Designing a minibinder against bacterial ribosomal protein uL18

Our target is the bacterial large ribosomal subunit protein uL18: MIDVISHKNKQYTKRRLRSKKHLKSSAERPRLIVTKTNKYIYAQVIDDSNHTVICSISSVSKEMADKKLGKDIESAKVLGTAIAKKLKSKKIDKVVFDRNGYQYHGKIKALADSCREGGIQF

We start from this minibinder: SEEEIKRRKKEKFKEIEEIFEEITELLKKVKDKSFKEDFEVQKEALEKARKELKNDEVDEDLLEFVKKMLENYLEIVKARLEKEEEEQ

This is the structural model for those sequences.
Amino acid sequence: MIDVISHKNKQYTKRRLRSKKHLKSSAERPRLIVTKTNKYIYAQVIDDSNHTVICSISSVSKEMADKKLGKDIESAKVLGTAIAKKLKSKKIDKVVFDRNGYQYHGKIKALADSCREGGIQF
Amino acid sequence: SEEEIKRRKKEKFKEIEEIFEEITELLKKVKDKSFKEDFEVQKEALEKARKELKNDEVDEDLLEFVKKMLENYLEIVKARLEKEEEEQ
């Protein structure tokens, strides 16, 4: 197997990341992106213009361990509240919500609703 | 088979560790401090998967979850480092 495929993937990745920069959020209104599987959920807040991570939280993090989070709607609500608190502590009131291709219901909606209740606009 | 499933999980965890190691090396070069704090979130997810694999308790959903988290994080770290290098 020649190494052309590995080199090609590396160039593709660099081009894709640069193009995302022009289509994404800013520091004043960063992107709140959600990733989930059947059992777990992860929320990350990204400034696409500077390529920085503002904050994140997941259902398996040490920060959430004492809340005994599982994989249900209630856990998504807790995460939404927690990410809103982190955003407020950084004086961020507005985000672009990125449902990451998931349907806007269930855990995704629960996280978003809790985040809005925490004072974050989107 | 049970042995084949166990082998598949170990192989996937090896991929996860390779991604984590790449992130770790790149973060040595990144000047932005927000990545170091948030990296702990990634470490905690990896440690959960590692502990469950050692105890033969890990499911593929956790492995998929951790891989997705690390892949997303790696993309951002690469983009940030590239931006910092261009600014030099």
């Amino acid at each position: 197997m020649i190494d052309v495929i590995s080199h090609k993937n590396k160039q593709y990745t660099k081009r894709r990341l640069r193009s995302k920069k022009h289509l994404k959020s800013s520091a004043e209104r960063p992107r709140l992106i959600v990733t989930k599987t059947n059992k777990y959920i992860y929320a990350q807040v990204i400034d696409d213009s500077n390529h920085t991570v503002i904050c994140s939280i997941s259902s398996v993090s040490k920060e959430m361990a004492d809340k005994k989070l599982g994989k249900d709607i209630e856990s998504a609500k807790v995460l939404g509240t927690a990410i809103a608190k982190k955003l407020k502590s950084k004086k961020i009131d507005k985000v672009v919500f990125d449902r990451n291709g998931y349907q806007y219901h269930g855990k995704i909606k629960a996280l978003a609703d809790s985040c809005r209740e925490g004072g974050i606009q989107f | 088979s049970e042995e084949e499933i166990k082998r598949r999980k170990k192989e996937k965890f090896k991929e996860i560790e390779e991604i984590f190691e790449e992130i770790t090396e790149l973060l040595k070069k990144v000047k932005d401090k927000s990545f170091k704090e948030d990296f702990e979130v990634q470490k905690e997810a990896l440690e959960k998967a590692r502990k469950e694999l050692k105890n033969d308790e890990v499911d593929e959903d956790l492995l998929e979850f951790v891989k997705k988290m690390l892949e997303n994080y790696l993309e951002i770290v690469k983009a940030r480092l590239e931006k910092e290098e261009e600014e030099q």

All the structures are computed, and every verdict on binding comes from a prediction about the interface rather than a measurement.

The first mutant combines D38N, N55K and A79K, and ranks level with the starting design, which remains our baseline. The binder's Asn38 trades aspartate's hydrogen bonds to target Ser56 for one to the backbone of Val53. Its Lys55 makes no lasting contact, and its Lys79 rests on target His51 just as alanine does.

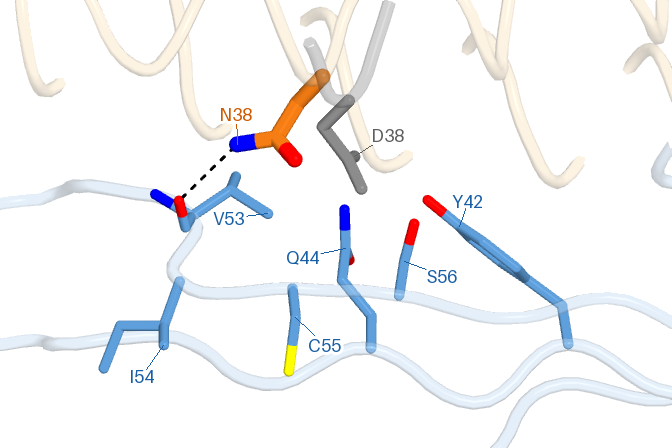
D38N beside target Tyr42, Gln44 and Val53 to Ser56, with the old side chain gray, the new one orange and the target's residues blue. The close-ups each come from a single predicted structure, whose polar contacts are dashed; the text goes by what most predictions agree on, which may be fewer bonds.

Now take D38N with N72L and K83Y. This is a better predicted binder and becomes the baseline. At binder position 72, a hydrogen bond to target Thr35 gives way to leucine packing against Ile33, Tyr42 and Gln44. The binder's Tyr83 inherits lysine's place on target Asn50 and His51. Covering that partly hydrophobic strand surface plausibly helps, though we cannot credit any single replacement.

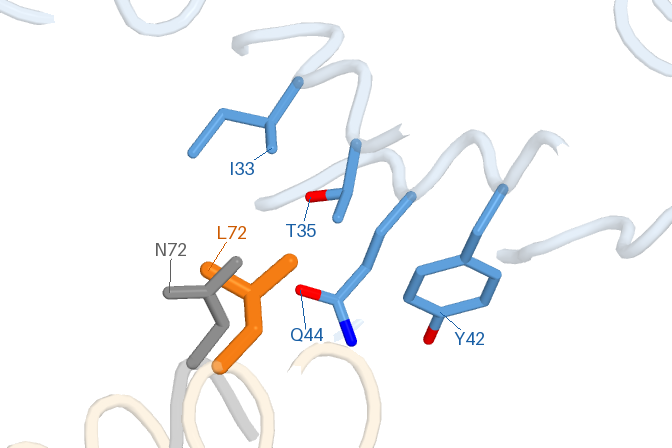
N72L with target Ile33, Thr35, Tyr42 and Gln44.

Adding Q42R, D61Y and Y83W is expected to reduce affinity sharply. The binder's Arg42 and Trp83 both gain hydrogen bonds, to target Gln44 and the Ser49 backbone respectively. Its Tyr61 bonds to target Asn38, but loses aspartate's bonds to Thr37 and the backbone of Asn38 and Lys39. A small carboxylate suits such a loop, so that loss is a likely suspect among the three changes.

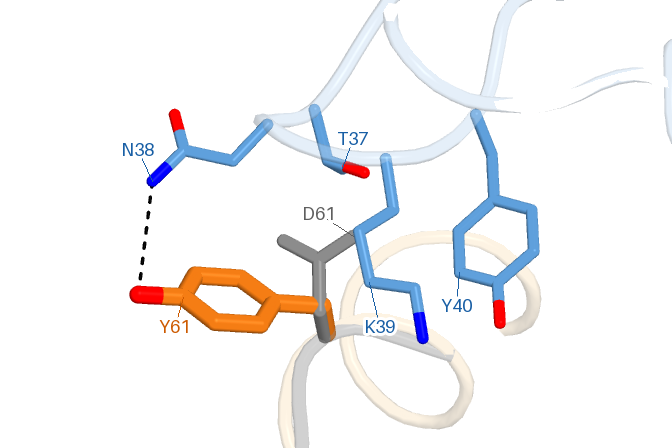
D61Y at the target loop of Thr37, Asn38, Lys39 and Tyr40.

I76S, on its own, is expected to enhance affinity, and we carry it forward in the baseline. Isoleucine lies against target Ile46, His51 and Val53, whereas serine hydrogen-bonds to target Gln44. Meanwhile the binder's Ser34 reaches target Val53, and its Phe35 reaches Ile46. Perhaps the smaller side chain lets the neighboring helix settle closer.

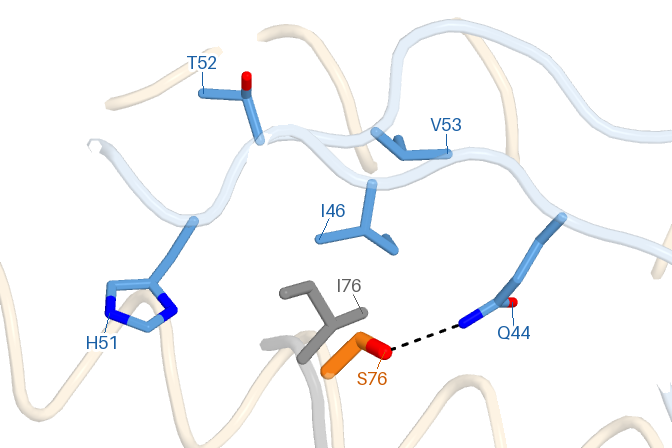
I76S among target Gln44, Ile46, His51, Thr52 and Val53.

With K48V, the ranking hardly moves. Valine keeps lysine's contact with target Val60 and also touches Ser61 and Lys62. The wider contact brings no predicted gain, so we leave it behind.

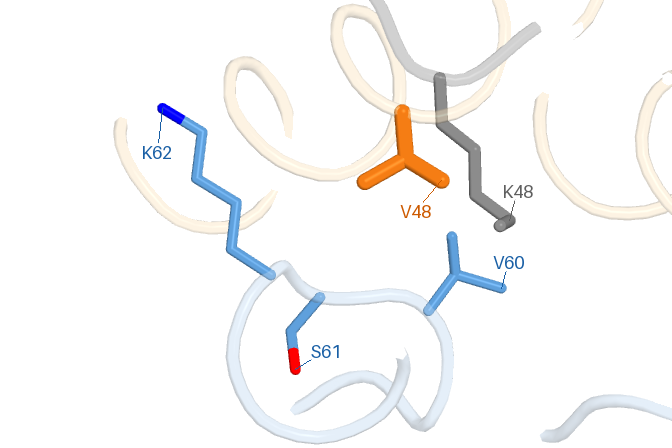
K48V next to target Val60, Ser61 and Lys62.

R80A is likewise expected to make little difference. Alanine still touches target His51 but cannot make arginine's hydrogen bond to the Asn50 backbone, which therefore looks dispensable.

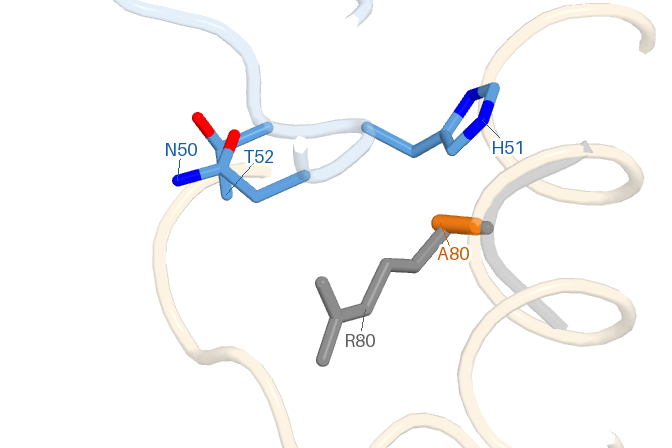
R80A with target Asn50, His51 and Thr52.

Next come S34L, E44W and K48V, which together rank about even with the baseline. The binder's Leu34 only grazes the target, giving up serine's bond to the Val53 backbone. Its Trp44 lies against target Ser61 and Lys62, shifting a backbone hydrogen bond from the lysine to the serine, while its Val48 stays on Val60. This edge seems to have room for a large ring.

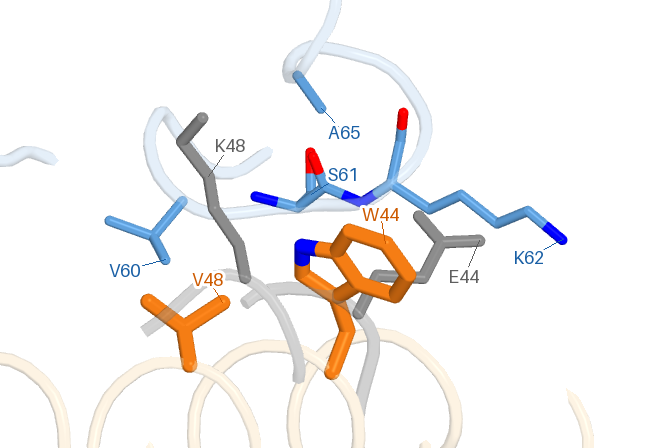
E44W and K48V near target Val60, Ser61, Lys62 and Ala65.

The mutant carrying E44K, D61N and E64Q is a far poorer predicted binder. It cannot be placed reliably on the target, so we have no new contacts to read. In the baseline, these acidic residues meet target Lys62, the Thr37 to Tyr40 loop, and Thr37, respectively. Removing their negative charge and adding a lysine may suit this lysine-rich surface badly.

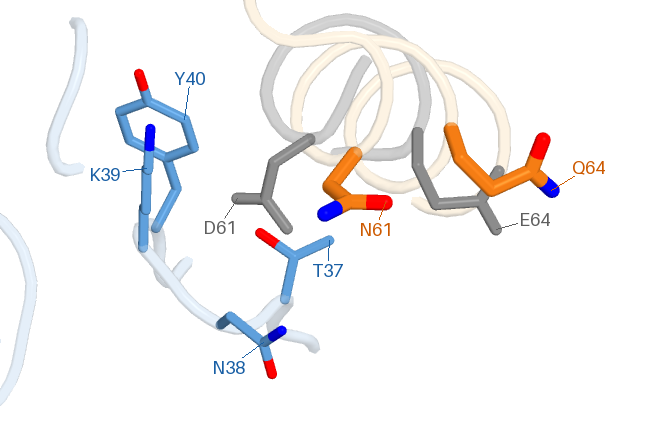
D61N and E64Q laid onto the earlier design's pose, with target Thr37 to Tyr40.

What about E44Q alone? Predicted binding is essentially unchanged. Glutamine lies against target Lys62 and bonds to its backbone just as glutamate does, suggesting that this particular negative charge is not required.

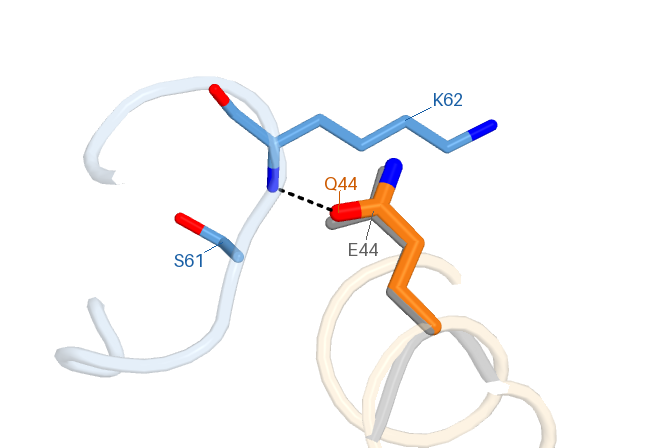
E44Q by target Ser61 and Lys62, with the old binder laid onto the new pose.

Q42I is expected to hurt. The binder's glutamine hydrogen-bonds to target Tyr42, while isoleucine has no polar group to offer and scarcely reaches the ring. The binder's Ser34 and Phe35 also lose some packing. We can infer that this position benefits from a polar partner for the tyrosine.

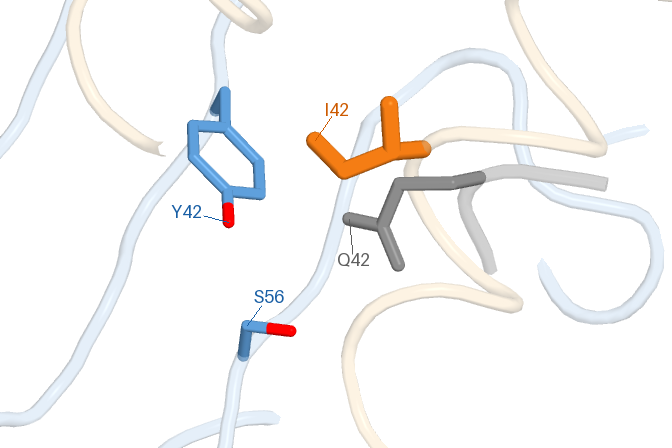
Q42I with target Tyr42 and Ser56.

For K68L, the prediction is much the same as for the baseline. Lysine's hydrogen bond to the backbone of target Lys36 disappears, and leucine only brushes Thr35 to Thr37. That bond apparently contributes little.

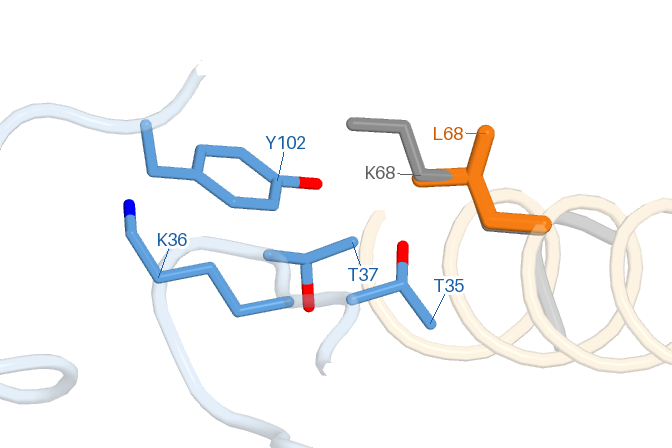
K68L beside target Thr35, Lys36, Thr37 and Tyr102.

A45F is expected to be a much weaker binder. Alanine sits just at the edge of contact with target Val60, and phenylalanine presses against Tyr42, Ser58 and Val60. Further along the same helix, however, the binder's Ser34 loses target Val53 and its Phe35 loses Ile46. The ring may act as a wedge, making local contacts while disturbing the wider fit.

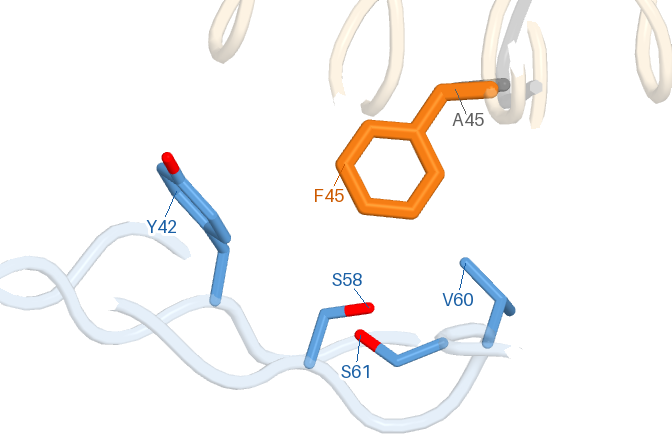
A45F against target Tyr42, Ser58, Val60 and Ser61, with the old binder laid onto the new pose.

S76P ranks neither better nor worse. Proline gives up serine's hydrogen bond to target Gln44 and touches Ile46, while the backbone of the binder's Leu72 picks up a bond to that glutamine. Since proline does as well as serine, compactness may matter more here than the hydroxyl.

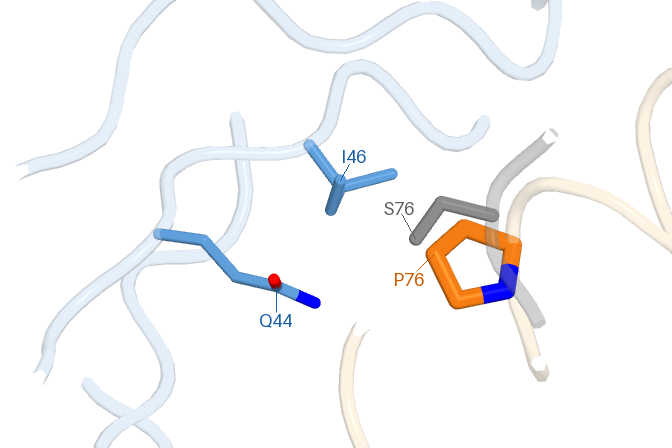
S76P with target Gln44 and Ile46.

Combining D59R, E64S and K68F leaves expected affinity about where it is. The binder's Arg59 forfeits aspartate's salt bridge to target Lys39, and its Ser64 all but lets go of Thr37. Its Phe68 swaps a bond to the target backbone for packing on Thr35 and Thr37. Either the losses are minor or the ring offsets them.

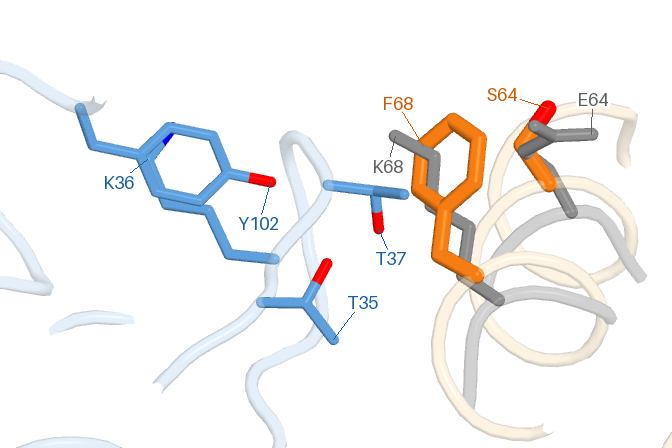
K68F and E64S near target Thr35, Lys36, Thr37 and Tyr102.

F35H is expected neither to help nor to hurt. Phenylalanine touches target Ile46, Thr52 and Val53, and histidine keeps only Val53. The binder's Tyr73 and Arg80 move onto Val53 and Thr52, possibly compensating. Its Ser76 also loses the bond to target Gln44, another sign that this bond is optional.

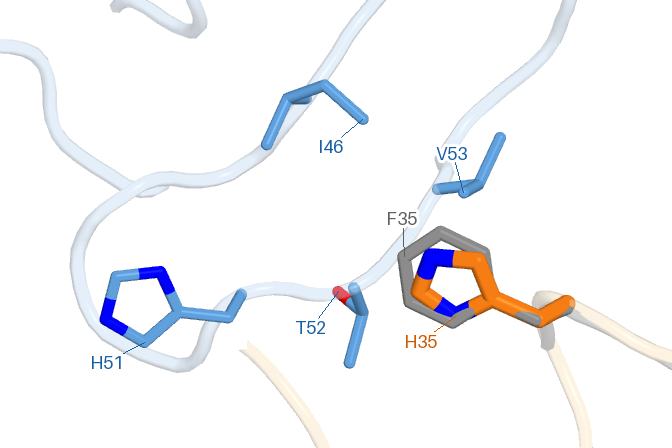
F35H among target Ile46, His51, Thr52 and Val53.

Put D59I, L72Q and Y83T together, and the mutant ranks far worse. The binder adopts a different pose: its Ile59 has no stable partner, its Gln72 bonds to target Asn100, and its Thr83 just skims Lys21. Because an earlier mutant tolerates losing the Asp59 salt bridge, the lost packing of the binder's Leu72 and Tyr83 is the likelier cause, though neither is tested alone.

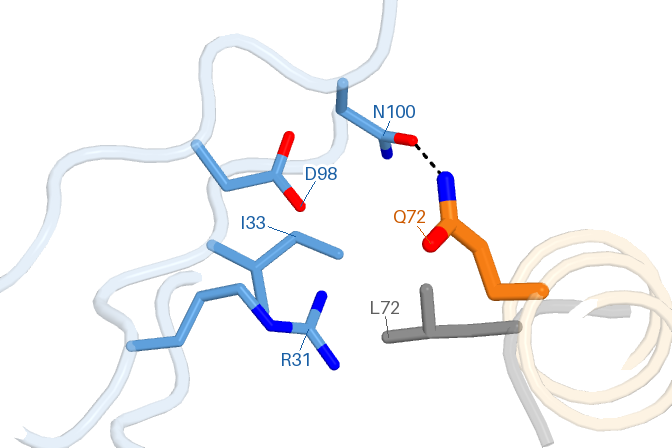
L72Q with target Arg31, Ile33, Asp98 and Asn100, with the old binder laid onto the new pose.

The best design overall carries D38N, N72L, I76S and K83Y, and is a far better predicted binder than the start, with a confidently modelled interface: SEEEIKRRKKEKFKEIEEIFEEITELLKKVKDKSFKENFEVQKEALEKARKELKNDEVDEDLLEFVKKMLELYLESVKARLEYEEEEQ

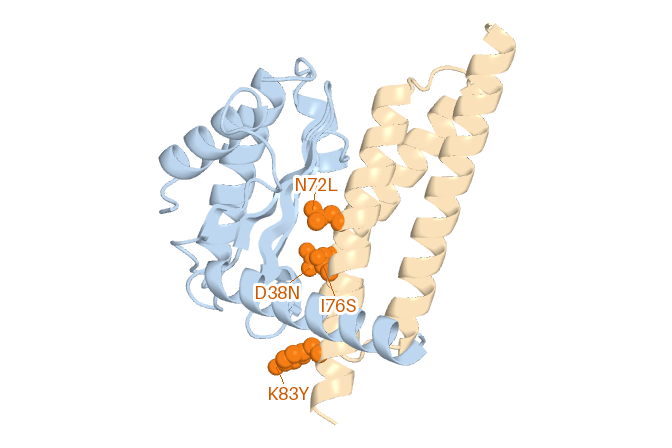
The final complex, with the target pale blue, the binder pale orange and the side chains that differ from the start as orange spheres.

So what does this target want? The predictions favor hydrophobic cover for its strands, with the binder's Leu72 over target Ile33, Thr35, Tyr42 and Gln44. The binder's Phe65 and Met69, never varied here, also gather around target Tyr42. At the loops, they favor keeping the binder's Asp61 against target Thr37 to Tyr40, and its Tyr83 against Asn50 and His51, although the evidence for positions 61, 72 and 83 comes from combined replacements.

Single replacements point to a hydrogen-bonding glutamine at binder position 42, a small residue at 45 and a compact one at 76. Binder positions 35, 48, 68 and 80 are more forgiving, and 44 accepts glutamine. The predictions argue against bulk at 45, a hydrophobic residue at 42, and stripping several acidic residues at once. Throughout, they favor side chains that let both contacting helices fit over those that merely add local contacts.